Nanobody substitutions against an AsnC family regulator

The target is an AsnC family transcriptional regulator from Nitrososphaerota.

Target sequence: MIHEILVICNDGKRDYAIERLKEFQDIQTIEQRKNQNEILAKVESDDKNYVTTNVVQRIQAIDGIDQASIRPL

Starting nanobody, numbered sequentially rather than by an antibody scheme: QVQLQESGGGLVQPGGSLRLSCAASGFISSNSILSWVRQAPGEGREWVSSIYVRDGFPFYAKSVKGRFTIARDNVKNTLYLLMDSLKSDDTAVYYCAKSSPFPGGTSVSWGQGTQVTVSS

Every structure and binding outcome described here is computed, not measured.

1. What does F57R do in the nanobody's CDR2? Prediction: The mutant scores far below the starting design. F57 has no stable contact with the target, and with arginine the complex cannot be modelled reliably, so the contacts do not explain the drop.

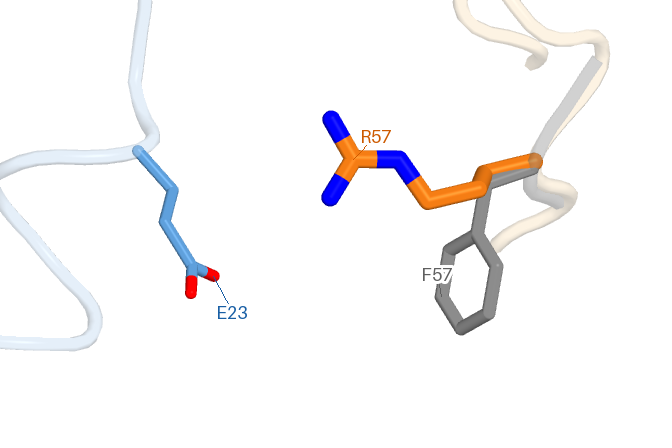
F57R overlaid on the starting pose near target E23, with the old side chain gray, the new one orange and target residues blue. The close-ups each come from a single predicted structure, whose polar contacts are dashed; some don't hold up in repeat predictions, and the text doesn't count them.

2. How does N31D in CDR1 compare with the starting design? Prediction: Computed binding goes down. N31 only grazes target Q25, and the mutant's placement is uncertain. A negative charge may be unwelcome near the target's acidic E23 and D26.

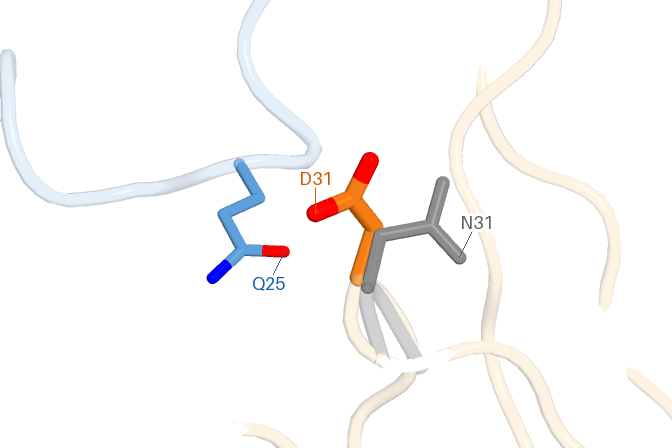
N31D overlaid on the starting pose beside target Q25.

3. What follows from P101V in CDR3? Prediction: The substitution is predicted to be beneficial, and this mutant becomes the current lead. Proline rests against target Q25, whereas valine reaches both Q25 and D26. Broader packing against this target loop may account for the gain.

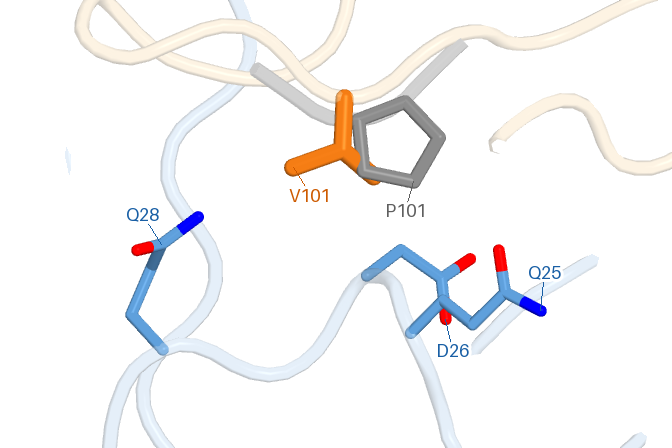
P101V with target Q25, D26 and Q28.

4. What happens when G105A adds a methyl group to CDR3? Prediction: The mutant is predicted to bind much more weakly than the current lead. G105 brushes target Q28 and E44, while the alanine version has no dependable binding mode. The loop may need glycine's small size or backbone freedom here.

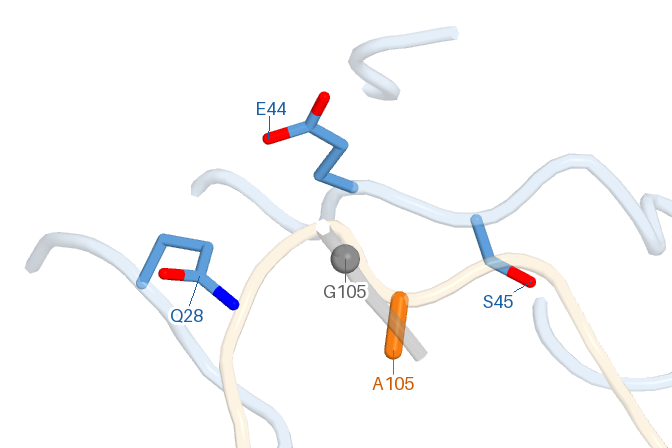
G105A overlaid on the earlier pose with target Q28, E44 and S45.

5. How does F57R fare with V101 in place? Prediction: It scores far below the current lead. As before, F57 has no lasting target contact to lose, and the arginine mutant cannot be placed with confidence. V101 does not rescue this substitution.

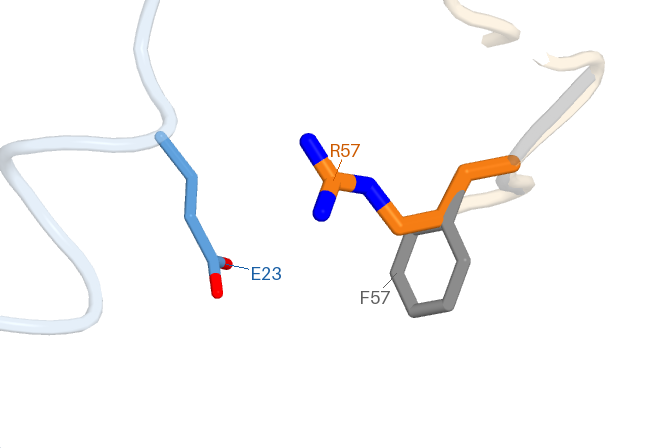
F57R overlaid on the earlier pose near target E23.

6. What is the effect of R54F+V108L, in CDR2 and CDR3? Prediction: Computed binding goes down sharply. In the current lead, R54 skims target Q25 and V108 sits against target D47 and Y50; the mutant's orientation is unresolved. Leucine might crowd that patch, or losing a positive charge near an acidic surface might matter, but the two effects cannot be separated.

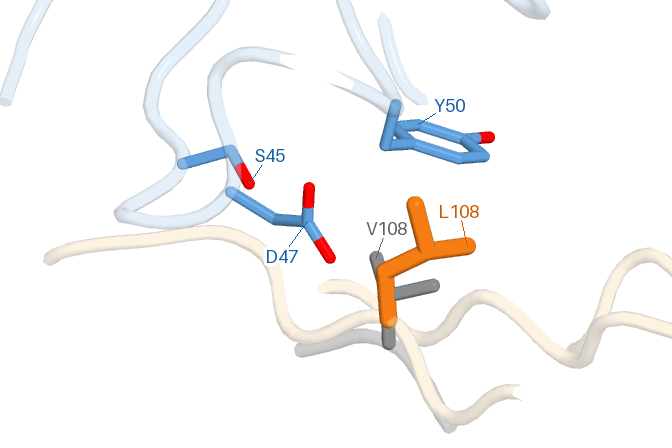
V108L overlaid on the earlier pose with target S45, D47 and Y50.

7. Does S99T in CDR3 change anything? Prediction: It is predicted to be strongly deleterious. S99 lies against target Y50 and hydrogen-bonds to it. Threonine keeps a hydroxyl, yet no reliable complex emerges, which suggests that a branched side chain fits poorly here.

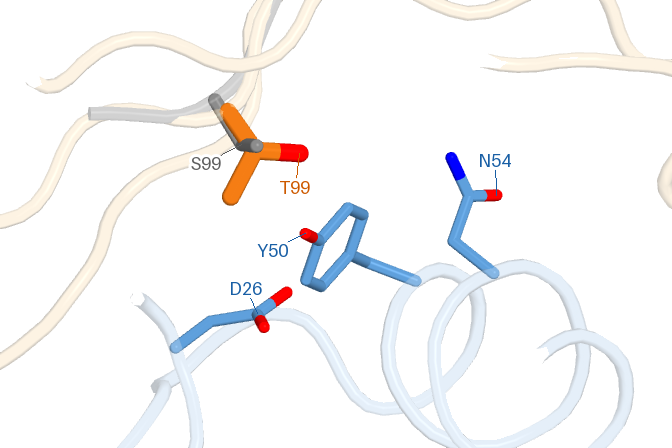
S99T overlaid on the earlier pose with target D26, Y50 and N54.

8. Where does the CDR2 pair Y52W+R54S rank? Prediction: It scores far below the current lead. Y52 hydrogen-bonds to the backbone of target E23, and R54 makes only glancing contact with target Q25. The mutant's contacts are uncertain. Loss of the tyrosine hydroxyl is a plausible cause, though neither substitution is tested alone.

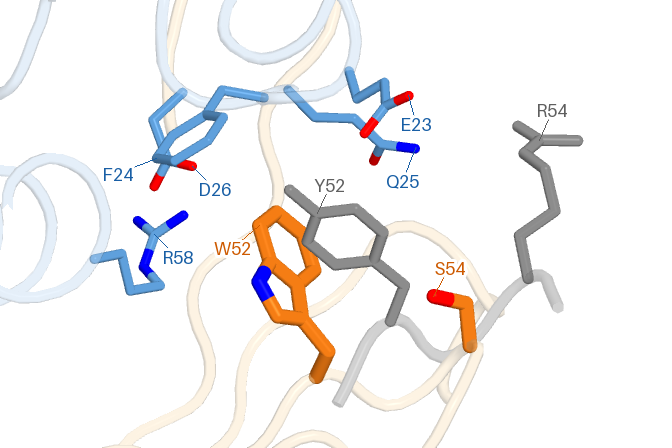
Y52W+R54S with target E23, F24, Q25, D26 and R58.

9. What about Y52L+F102G, spanning CDR2 and CDR3? Prediction: Predicted binding is much weaker. Leucine cannot reproduce the hydrogen bond from Y52 to the target's E23 backbone, and the mutant finds no convincing fit. F102 has no consistent target contact, but glycine there could also loosen CDR3.

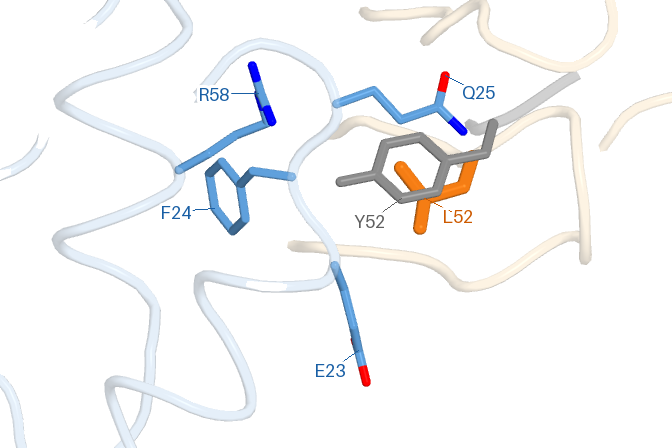
Y52L with target E23, F24, Q25 and R58.

10. How does Y52L+S107T compare with the current lead? Prediction: Computed binding goes down steeply. S107 in CDR3 has no regular partner on the target, Y52 again loses its hydroxyl, and the complex is poorly defined. The shared Y52L is the simplest explanation for this result and the previous one, although each includes a second substitution.

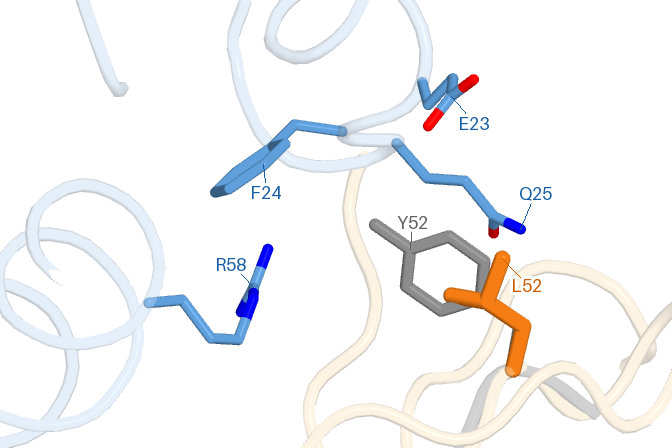
Y52L overlaid on the earlier pose with target E23, F24, Q25 and R58.

11. What comes of I33E+F57R, in CDR1 and CDR2? Prediction: The mutant is predicted to bind much more tightly and becomes the current lead, retaining V101. Where I33 leaned on target D26, E33 hydrogen-bonds to target Y50 and N54, despite lying near the like charge of D26. R57 forms a salt bridge with target E23, where F57 had no stable contact.

Elsewhere, framework residues R45 and W47 gain packing against target N49 and T53, respectively. Binder Y52 adds a hydrogen bond to the target's Q25 backbone, while binder S99 loses its bond to target Y50. The new interactions apparently outweigh that loss and the repulsion. Since F57R alone scores poorly, its effect seems to depend on E33, but without an I33E single mutant it is unclear whether arginine helps or is merely tolerated.

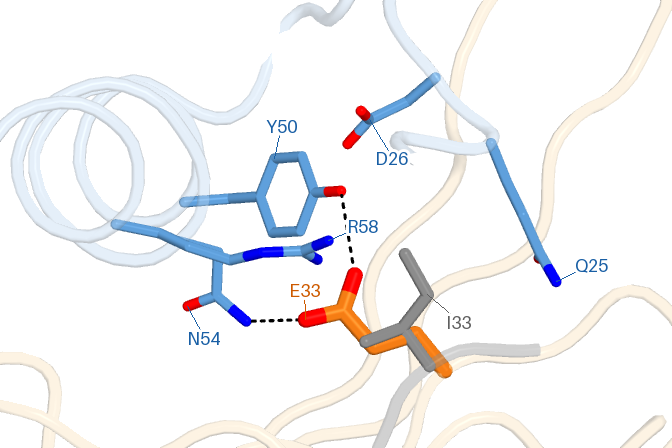
I33E with target Q25, D26, Y50, N54 and R58.

12. What does P58T do in CDR2? Prediction: The mutant scores above the current lead and replaces it. Neither proline nor threonine makes steady contact with the target, but the hydrogen bond from binder S99 to target Y50 returns. The effect is presumably indirect, perhaps through a less constrained backbone.

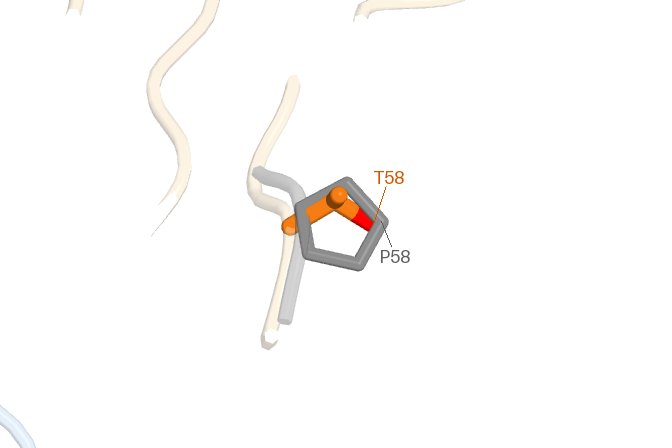
P58T, with no target residue near enough to be drawn.

13. How does S107I in CDR3 fare? Prediction: The substitution is predicted to be highly deleterious. S107 has no persistent target contact, and the mutant cannot be positioned reliably, so the contacts offer no explanation. Both replacements tried here branch near the backbone and might disturb the loop, though S107T was accompanied by Y52L.

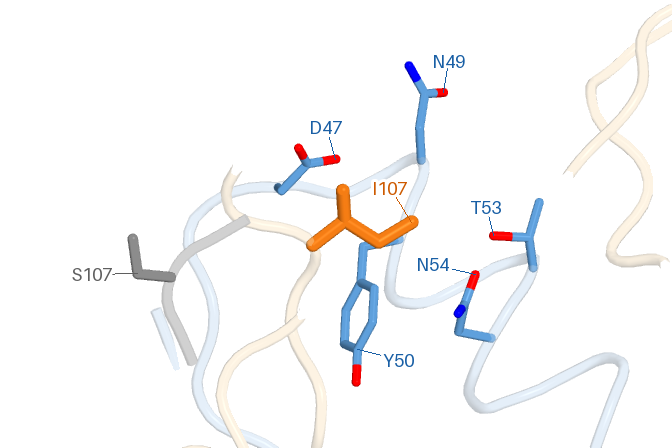
S107I overlaid on the earlier pose with target D47, N49, Y50, T53 and N54.

14. What is the effect of S35L in CDR1? Prediction: Predicted binding is weaker than for the current lead. Serine's hydrogen bond to target N54 gives way to leucine packing against target Y50 and N54. Binder E33 gains a salt bridge to target R58, binder W47 a hydrogen bond to target N54, and binder T106 contact with target D26. These additions do not compensate, suggesting that a small polar residue suits this spot better.

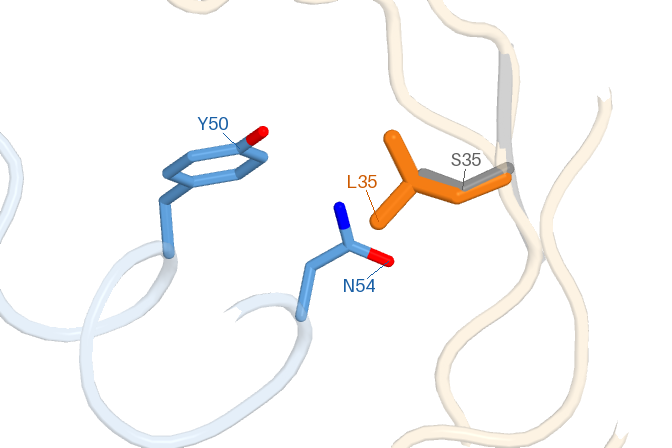
S35L with target Y50 and N54.

15. What happens with Y52R in CDR2? Prediction: The mutant scores far below the current lead. By now Y52 hydrogen-bonds to the backbones of target E23 and Q25, rests on Q25 and also bonds to target R58. With arginine, no trustworthy arrangement is found. As with tryptophan and leucine, the missing feature may be a ring that holds a hydroxyl among these partners.

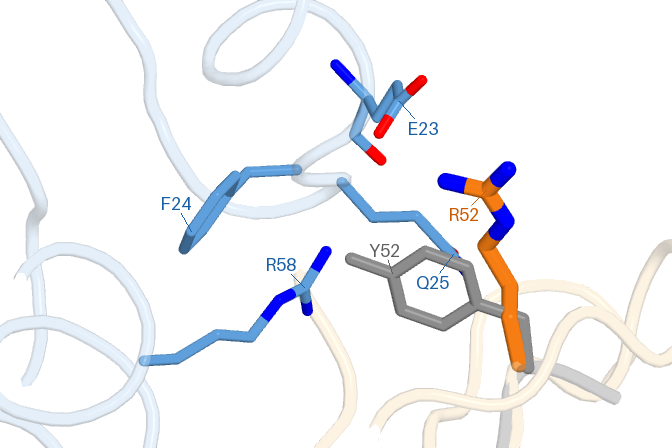
Y52R overlaid on the earlier pose with target E23, F24, Q25 and R58.

16. Where does the CDR3 pair T106D+V108E rank? Prediction: It is predicted to bind far more weakly. T106 uses its backbone to hydrogen-bond to target E44 and S45 and also contacts target Y50, while V108 lies against target D47 and Y50. The mutant has no well-defined placement. Its two new carboxylates may be repelled by target E44 and D47, although neither can be singled out.

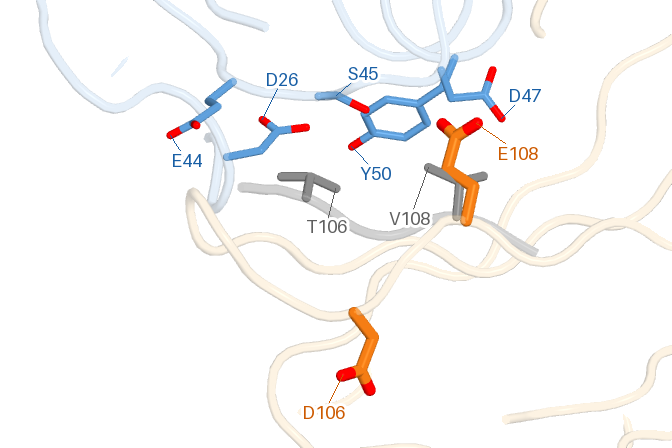
T106D+V108E overlaid on the earlier pose with target D26, E44, S45, D47 and Y50.

17. What does S99I do in CDR3? Prediction: Computed binding goes down. Isoleucine still touches target Y50 but cannot make serine's hydrogen bond, and binder E33 also loses its bond to that tyrosine. Binder T106 trades its backbone bond to target S45 for another hydrogen bond to the same residue. Together with S99T, this suggests a preference for small, unbranched serine.

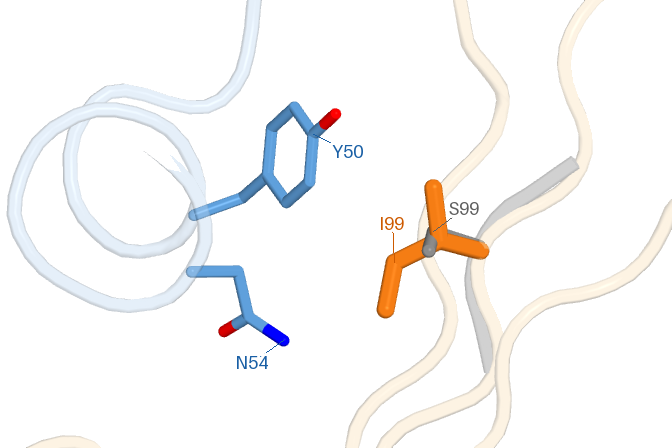
S99I with target Y50 and N54.

The best design overall carries I33E+F57R+P58T+P101V. It scores far above the start, and its interface is predicted with confidence.

Final sequence: QVQLQESGGGLVQPGGSLRLSCAASGFISSNSELSWVRQAPGEGREWVSSIYVRDGRTFYAKSVKGRFTIARDNVKNTLYLLMDSLKSDDTAVYYCAKSSVFPGGTSVSWGQGTQVTVSS

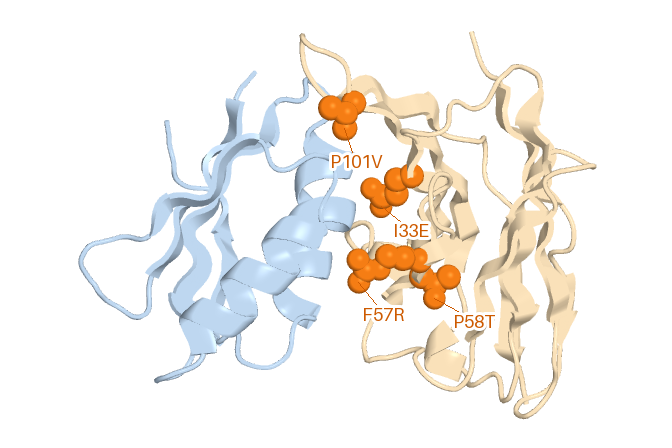
The final complex, with the target pale blue, the binder pale orange and the side chains that differ from the start as orange spheres.

What does this target want from a binder? The predictions favor polar partners for the target's helical Y50 and N54: glutamate at binder position 33, tested only with R57, and small serines at 35 and 99. Along the target's E23 to D26 stretch, they favor tyrosine at binder position 52 for backbone hydrogen bonds and valine at 101 for packing. Binder R57 rests against target E23 in the final model, while binder T58 appears to help indirectly.

The favored design also keeps T106, V108 and W110 around target Y50, with T106 bonded to target E44 and S45 and W110 to target D47. Framework residues V37, R45 and W47 supply further packing along the target helix from N49 to R58.

The predictions disfavor replacing binder Y52, enlarging S35, S99, G105 or S107, and introducing R57 without E33. They also weigh against N31D and the paired substitutions T106D+V108E and R54F+V108L. Added negative charge is favored only in the case where it finds hydrogen-bond partners, at position 33.